Engineer: The target is the DUF6233 domain-containing protein from Streptomyces.

Target sequence: MPEVQWRIQYGIGAVRRPVMVHTGDCSMGMARSRPTSREQAVQALTQGVEACPICRADSGLGMLEA

Starting antibody Fv: VH: EVQLVQSGAEVKKPGSSVKVSCKASGYTSTINLYHWVRQAPGQGLEWIGYILRRTDETKYAQKFQGRVTLTSDKSTSTAYMELSSLRSEDTAVYYCARHEKPGKSRIVWGQGTTVTVSS VL: DIQMTQSPSSLSASVGDRVTITCRASEHVDVFLSWYQQKPGKVPKLLIYNADILEEGVPSRFSGSGSGTDFTLTISSLQPEDVATYYCQHSKNLPFTFGQGTRLEIK

Here is the predicted structure of the unmutated complex.
């Protein structure tokens, strides 16, 4: 089975807004999330979508300074 | 106050290469994603690619794949864009732009570097 | 590649007018769309991100709306300093293309 590396969690409103970026194995928000590419995950974070405080997708994507 | 300072204007012949630098001054951000964008005279904005400076991951628009190389120098806080096999239609102002923080969309633009390709 | 088509290409309006500029994506981009303002002789400035979120420091007369393929930038009461070219840009998939721009002038 393909391994999902990143997911974007969407909100519950009529316009399903991205609200959080997760690692693929993060269980938070799974019902409202979709697999995404590394490139989409990076860009979502740069456009103000937050990283999950539990799985820390921003750290996993290498977007934070060491 | 964070600024992106780009290298000076370049005049190049067709077939040659140009390398534009983009140095961050006052840099304290934790995010290291640089976009490169160009604007031909009287025309709109065109996205070239990005580099994630910490990992050197690069992504390019297909139009530039094979001719553009984005690099960075962590010790000098400088990002570079090199464009090869220059043509007259590559005449443009080239911008670097960088996001300030993860989870924030604030973006800082360099002042632009004019590249003129003429025979 | 996802193409971004702006409408109109240019327009003139009077101070105080309500101005709308549209951007249409050739494919669904969810809400991954930004609006930029570029005043004559200046570098681009981010106005709106995620379709409808106003960037910090941007006057409240600017607003964005839309999702999917159809997006709108609105200036509720045009001011003289709003003379600029406006660009949309999507960030759904590579490449992150810009619209062709909309040039706004004061009558």
């Amino acid at each position: 089975m393909p391994e999902v590396q990143w997911r974007i969690q969407y909100g519950i409103g009529a316009v399903r807004r991205p609200v959080m970026v997760h690692t693929g194995d993060c269980s938070m928000g799974m019902a409202r999330s979709r697999p995404t590419s590394r490139e989409q995950a990076v860009q979502a974070l740069t456009q103000g979508v937050e990283a999950c405080p539990i799985c820390r997708a921003d750290s996993g994507l290498g977007m934070l300074e060491a | 106050e964070v600024q992106l300072v780009q290298s000076g204007a370049e005049v190049k012949k067709p077939g040659s290469s140009v390398k534009v630098s983009c140095k961050a001054s006052g840099y304290t951000s934790t995010i290291n994603l640089y976009h490169w964008v160009r604007q031909a005279p009287g025309q709109g904005l065109e996205w070239i690619g990005y580099i994630l400076r910490r990992t050197d991951e690069t992504k390019y628009a297909q139009k530039f794949q094979g001719r553009v190389t984005l690099t960075s120098d962590k010790s000098t806080s400088t990002a570079y864009m090199e464009l090869s096999s220059l043509r007259s239609e590559d005449t443009a102002v080239y911008y670097c732009a960088r996001h300030e923080k993860p989870g924030k969309s604030r973006i800082v633009w360099g002042q632009g570097t004019t590249v003129t390709v003429s025979s | 590649d996802i193409q971004m088509t702006q409408s109109p290409s240019s327009l003139s309006a009077s101070v105080g007018d309500r101005v709308t500029i549209t951007c249409r994506a050739s494919e669904h981009v969810d809400v991954f769309l930004s609006w930029y303002q570029q005043k004559p002789g200046k570098v681009p400035k981010l106005l709106i991100y995620n379709a409808d979120i106003l960037e910090e420091g941007v006057p409240s007369r600017f607003s964005g709306s839309g999702s999917g393929t159809d997006f709108t930038l609105t200036i509720s009461s045009l001011q003289p300093e709003d003379v600029a070219t406006y660009y949309c840009q999507h960030s759904k998939n590579l490449p992150f293309t810009f619209g062709q721009g909309t040039r706004l002038e004061i009558k």

Analyst: Every structure and outcome here is a computed prediction, with no laboratory measurement behind it.

Engineer: With each chain numbered sequentially, the first trial is light N50D. What happens?

Analyst: Light N50, in CDR-L2, hydrogen bonds through its backbone to target R17 and through its side chain to the backbone of target Q47. The mutant ranks lower than the start. No reliable binding pose emerges, so the cause is uncertain, though a negative charge may sit poorly beside a backbone carbonyl.

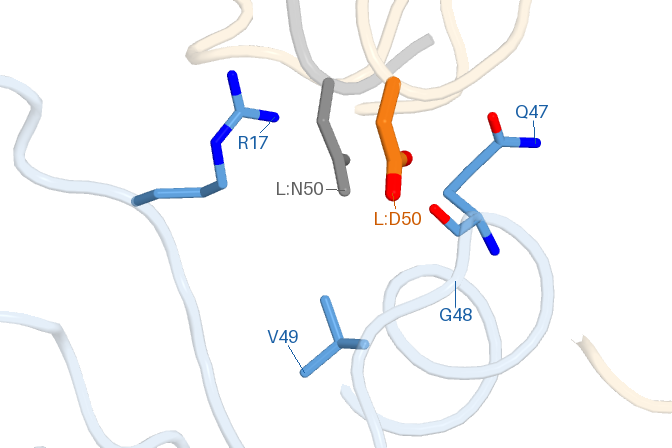
Light N50D near target R17, Q47, G48 and V49, with the old side chain gray, the new one orange and target residues blue. Here and below, any dashes link polar atoms that lie close in one sampled model; the description keeps to bonds found in a majority of the models.

Engineer: How about heavy Y50V with light S34R?

Analyst: Heavy Y50 in CDR-H2 only grazes target E39, while light S34 in CDR-L1 hydrogen bonds to target Q47. The pair is predicted to bind worse than the start, and the complex cannot be placed with confidence. Arginine may be too large for the serine's space, but either mutation could be responsible.

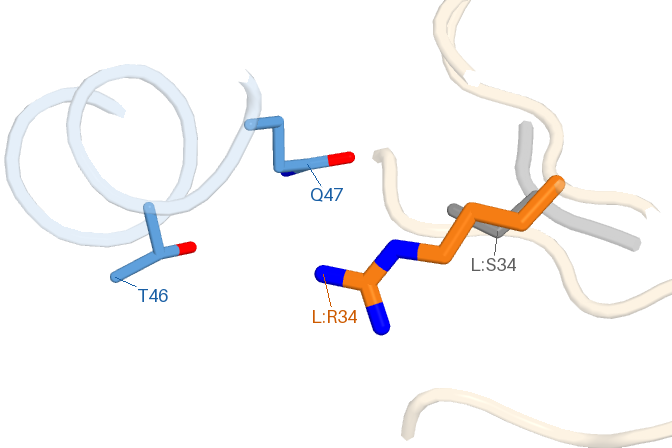
Light S34R beside target T46 and Q47.

Engineer: What do light Y49F and D52E do together?

Analyst: Light Y49, a framework residue, rests against target Q47, and light D52 in CDR-L2 forms a salt bridge with target R17. The changes are predicted to be tolerated, with no gain, so the start remains the current lead. Both interactions survive, and the glutamate also lies against R17. Preserving the ring and the negative charge seems sufficient.

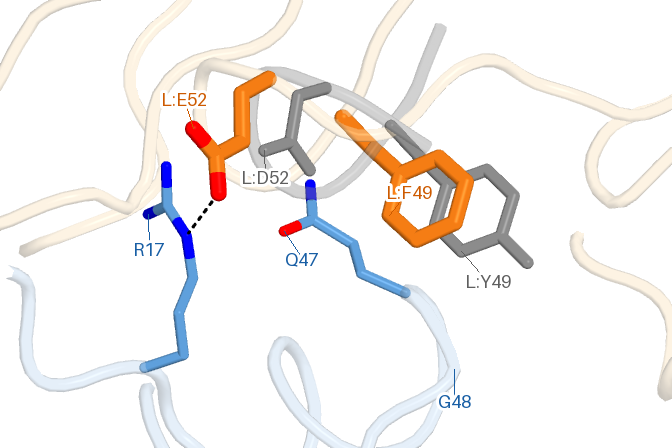
Light Y49F and D52E with target R17, Q47 and G48.

Engineer: And heavy T55I with light F32W?

Analyst: Heavy T55 in CDR-H2 brushes target G62, and light F32 in CDR-L1 sits against target P18. This design ranks far higher and becomes the current lead, carrying both mutations forward. The isoleucine settles onto G62, while the tryptophan spreads across target I8, P18, Q40, A44 and V49. Covering that largely nonpolar patch with a broader ring is a plausible reason, although the trial does not separate the two mutations.

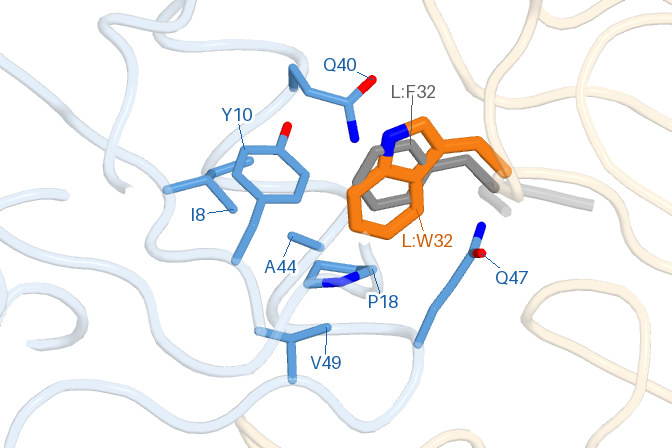
Light F32W among target I8, Y10, P18, Q40, A44, Q47 and V49.

Engineer: On that lead, how do heavy S29G and R54P fare?

Analyst: Heavy S29 in CDR-H1 has marginal contact with target E65, and heavy R54 in CDR-H2 hydrogen bonds to the backbone of target L64. Together the mutations are expected to reduce affinity. Glycine makes no lasting contact, and proline only skims target G62. Heavy R53 loses its salt bridge to E65 and heavy P102 leaves target D58 and L64, despite gains elsewhere at target V42 and T46. Proline cannot donate the arginine's hydrogen bond, and either mutation may reshape its loop.

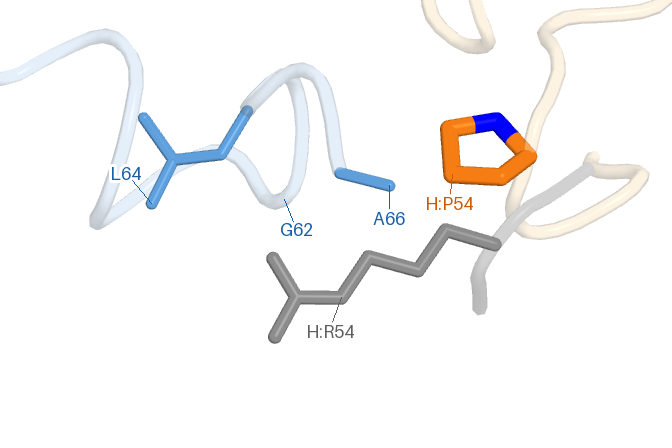
Heavy R54P near target G62, L64 and A66.

Engineer: What comes of heavy T30V and L52V?

Analyst: Heavy T30 in CDR-H1 shares a backbone hydrogen bond with target E65, and heavy L52 in CDR-H2 leans on target M63. The variant is predicted to bind more weakly than the current lead. Heavy V30 keeps the backbone bond, and heavy H99 gains a hydrogen bond to the backbone of target T46, but heavy V52 only brushes target L61 and G62. Valine may be too short for this hydrophobic site, though its effect is not isolated.

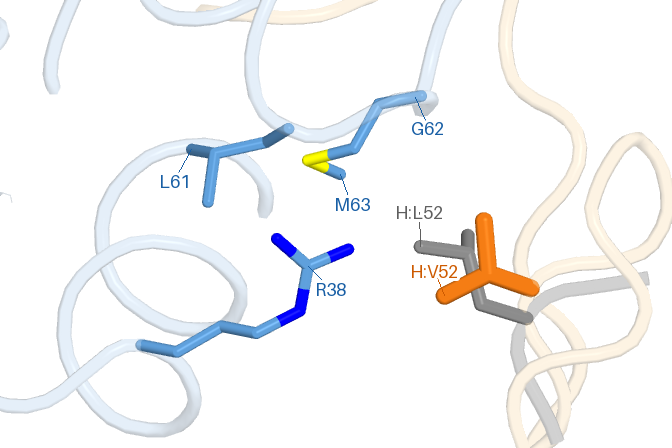
Heavy L52V with target R38, L61, G62 and M63.

Engineer: What about heavy S105N alone?

Analyst: This CDR-H3 serine lightly touches target T46, Q47 and G48. Replacing it is predicted to be damaging. The asparagine finds no stable partner, heavy P102 comes off target D58 and L64, and heavy G103 loses its backbone bond to target L45, although heavy R106 now meets Q47. The small serine probably helps the loop sit in place.

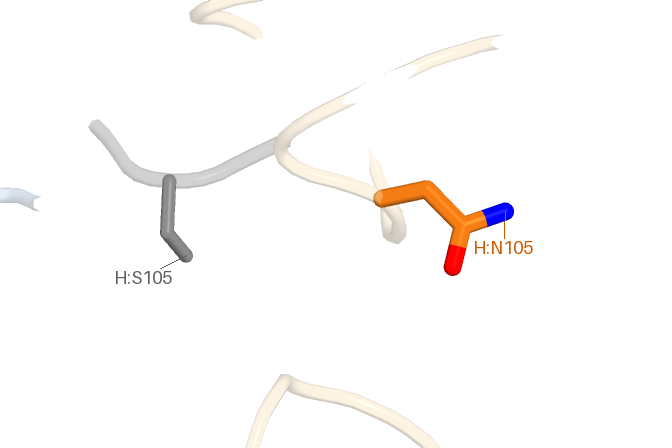
Heavy S105N, with the old binder overlaid on the new pose and no target residue near enough to draw.

Engineer: How does light S91G compare?

Analyst: Light S91 in CDR-L3 lies against target Q43 and hydrogen bonds to target Q47. The glycine variant ranks about level with the current lead and is not kept. Its backbone bonds to target Q40 instead, and heavy N32 gains a hydrogen bond to the backbone of target L64, perhaps offsetting the lost contacts.

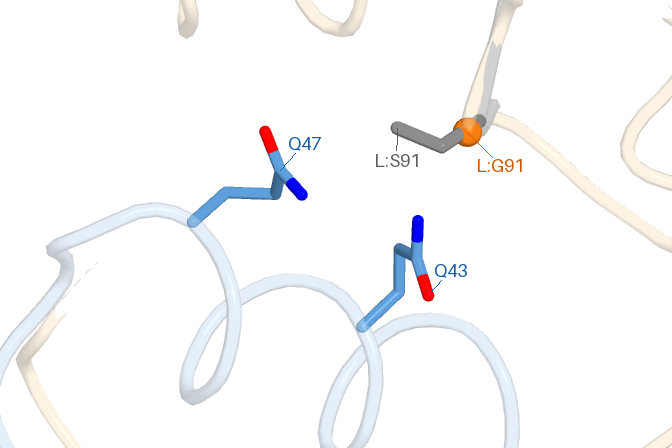
Light S91G beside target Q43 and Q47.

Engineer: And light D30E with light S91T?

Analyst: Light D30 in CDR-L1 has no consistent target contact, while light S91 meets target Q43 and Q47 as before. This combination is predicted to bind more tightly, and both mutations join the current lead. The glutamate hydrogen bonds to target Y10. The threonine stays against Q43 and bonds through its backbone to target Q40, but lacks the hydrogen bond to Q47. Glutamate's longer reach may help, as may threonine's extra methyl group; the credit belongs to the pair.

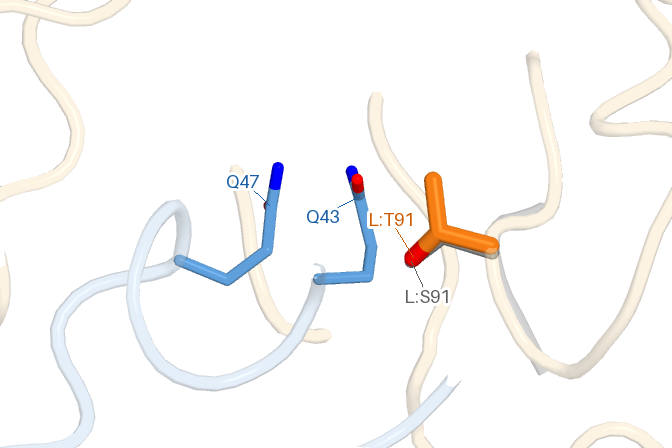
Light S91T beside target Q43 and Q47.

Engineer: What does heavy H99Y do?

Analyst: Heavy H99 in CDR-H3 rests on target T46. With tyrosine there, the design ranks lower. The new ring keeps T46 and hydrogen bonds to target Q43, and other heavy residues gain contacts with target E39, V42 and Q43. However, heavy P102 loses target L64, and heavy G103 loses its backbone bond to target L45. The larger ring may displace CDR-H3, costing more than the additions return.

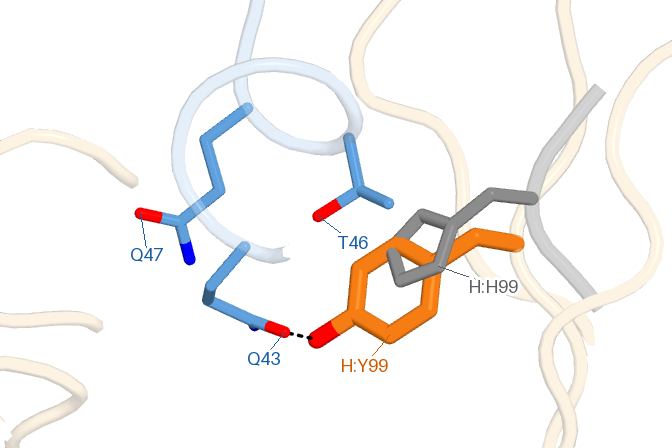
Heavy H99Y with target Q43, T46 and Q47.

Engineer: What if light Y49F is paired with light D52K?

Analyst: In the current lead, light Y49 still contacts target Q47 and light D52 still pairs with target R17. This version is predicted to bind worse. Phenylalanine retains the Q47 contact, but lysine puts a positive charge against R17. Since Y49F is tolerated alongside D52E in the earlier trial, trading a salt bridge for repulsion is the likely cause.

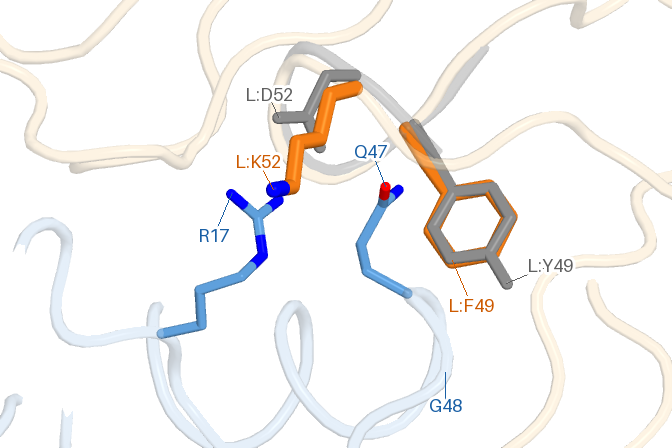
Light Y49F and D52K with target R17, Q47 and G48.

Engineer: How do heavy L52S and light N50S turn out?

Analyst: Heavy L52 contacts target M63, and light N50 hydrogen bonds to target R17 and the backbone of target Q47. The pair is expected to reduce affinity sharply. Heavy S52 has no persistent contact, and light S50 keeps only its backbone bond to R17. Heavy E57 also stops packing against target R38, while heavy P102 picks up M63. Losing hydrophobic bulk at heavy 52 would fit the valine result, but the light mutation may contribute too.

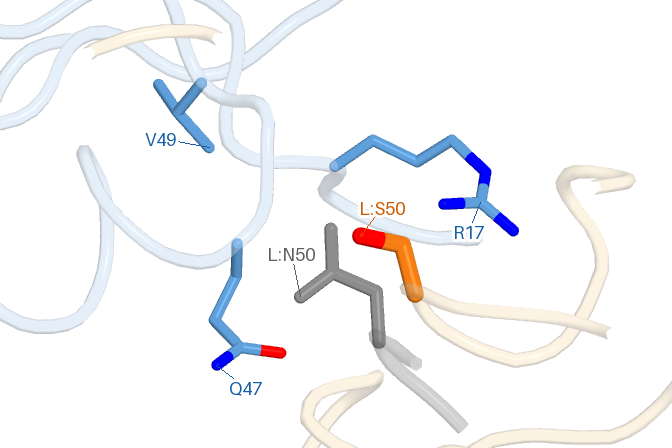
Light N50S near target R17, Q47 and V49.

Engineer: And heavy R53Y with light N50L?

Analyst: Heavy R53 in CDR-H2 forms a salt bridge with target E65, and light N50 has the bonds just described. Predicted binding is essentially unchanged, so the current lead stays. Tyrosine hardly reaches E65, though heavy R54 now lies against it. Leucine keeps the backbone bond to target R17 and nestles against target P18 and Q47, while light E30 loses its bond to target Y10. New packing may compensate for the missing polar interactions, which suggests that neither original side chain is indispensable.

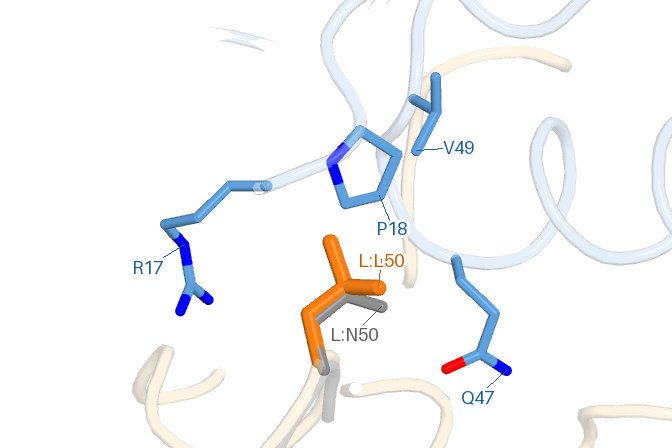
Light N50L near target R17, P18, Q47 and V49.

Engineer: What about heavy L52I by itself?

Analyst: The leucine sits on target M63. Isoleucine is predicted to be tolerated, ranking about the same, and is not adopted. It contacts target V42 instead. Taken with the valine and serine trials, this suggests that a hydrophobic side chain of leucine's size matters more than its exact partner.

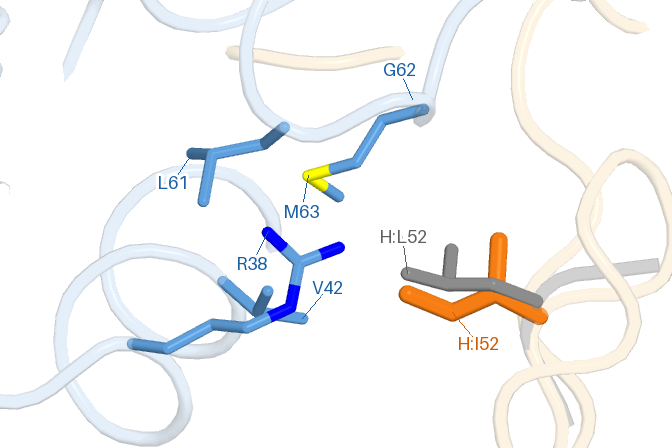
Heavy L52I among target R38, V42, L61, G62 and M63.

Engineer: What happens with heavy E57S and K104F?

Analyst: Heavy E57 in CDR-H2 lies along target R38 and forms a salt bridge with it. Heavy K104 in CDR-H3 just skims target L45 through G48. The mutant ranks far lower than the current lead, and neither new residue holds a target contact. The missing salt bridge is a reasonable explanation, but a cost from phenylalanine in CDR-H3 cannot be excluded.

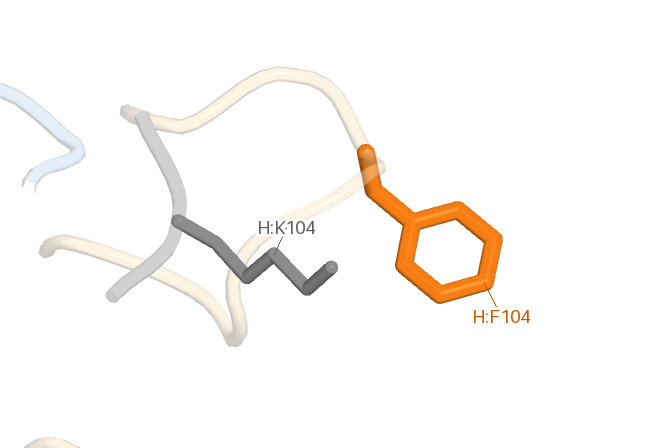
Heavy K104F, with the old binder overlaid on the new pose and no target residue near enough to draw.

Engineer: How does light F96L fare?

Analyst: Light F96 in CDR-L3 presses against target Q43. Leucine is predicted to be advantageous and enters the current lead. It keeps the Q43 contact, while light T91 gives up its own. Light W32 adds target Q47, and heavy R54 now lies against target A66 and hydrogen bonds to its backbone. The local contact does not explain the gain; a smaller side chain may let the wider interface settle differently.

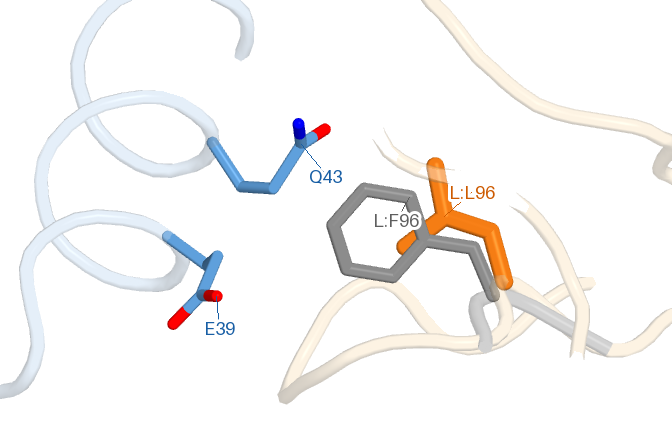
Light F96L beside target E39 and Q43.

Engineer: Which design is best overall?

Analyst: The one carrying heavy T55I and light D30E, F32W, S91T and F96L. It ranks far higher than the start, with moderate confidence in its predicted interface.

Final sequence: VH: EVQLVQSGAEVKKPGSSVKVSCKASGYTSTINLYHWVRQAPGQGLEWIGYILRRIDETKYAQKFQGRVTLTSDKSTSTAYMELSSLRSEDTAVYYCARHEKPGKSRIVWGQGTTVTVSS VL: DIQMTQSPSSLSASVGDRVTITCRASEHVEVWLSWYQQKPGKVPKLLIYNADILEEGVPSRFSGSGSGTDFTLTISSLQPEDVATYYCQHTKNLPLTFGQGTRLEIK

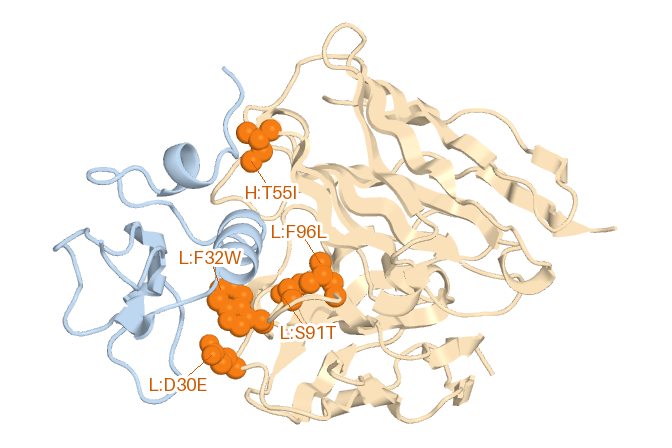
The whole final complex, with the target pale blue, the binder pale orange and side chains that differ from the start as orange spheres.

Engineer: So what does this target want from a binder?

Analyst: The predictions favor hydrophobic coverage in two areas. Tryptophan at light 32 spans target P18, A44 and V49. On the heavy chain, leucine or isoleucine at 52 reaches target M63 or V42, and isoleucine at 55 covers target G62. Near target Q43 and Q47, they favor leucine over phenylalanine at light 96, a small residue at light 91 and an aromatic ring at light 49.

They also favor complementary charges: acids at light 52 and heavy 57 for target R17 and R38, and glutamate at light 30, which reaches target Y10 and R34 in the final model. Heavy K59 pairs with target E39, and heavy R53 and R98 with target E65, although R53 appears replaceable and the other two are untested. Much of this rests on paired mutations; among the gains, only light F96L is isolated.

The predictions argue against a positive charge at light 52, aspartate at light 50 and, less certainly, arginine at light 34, proline at heavy 54 or a smaller residue at heavy 52. They favor keeping histidine at heavy 99 and serine at heavy 105, where the larger replacements tried cost CDR-H3 its modelled hold on target L45 and L64.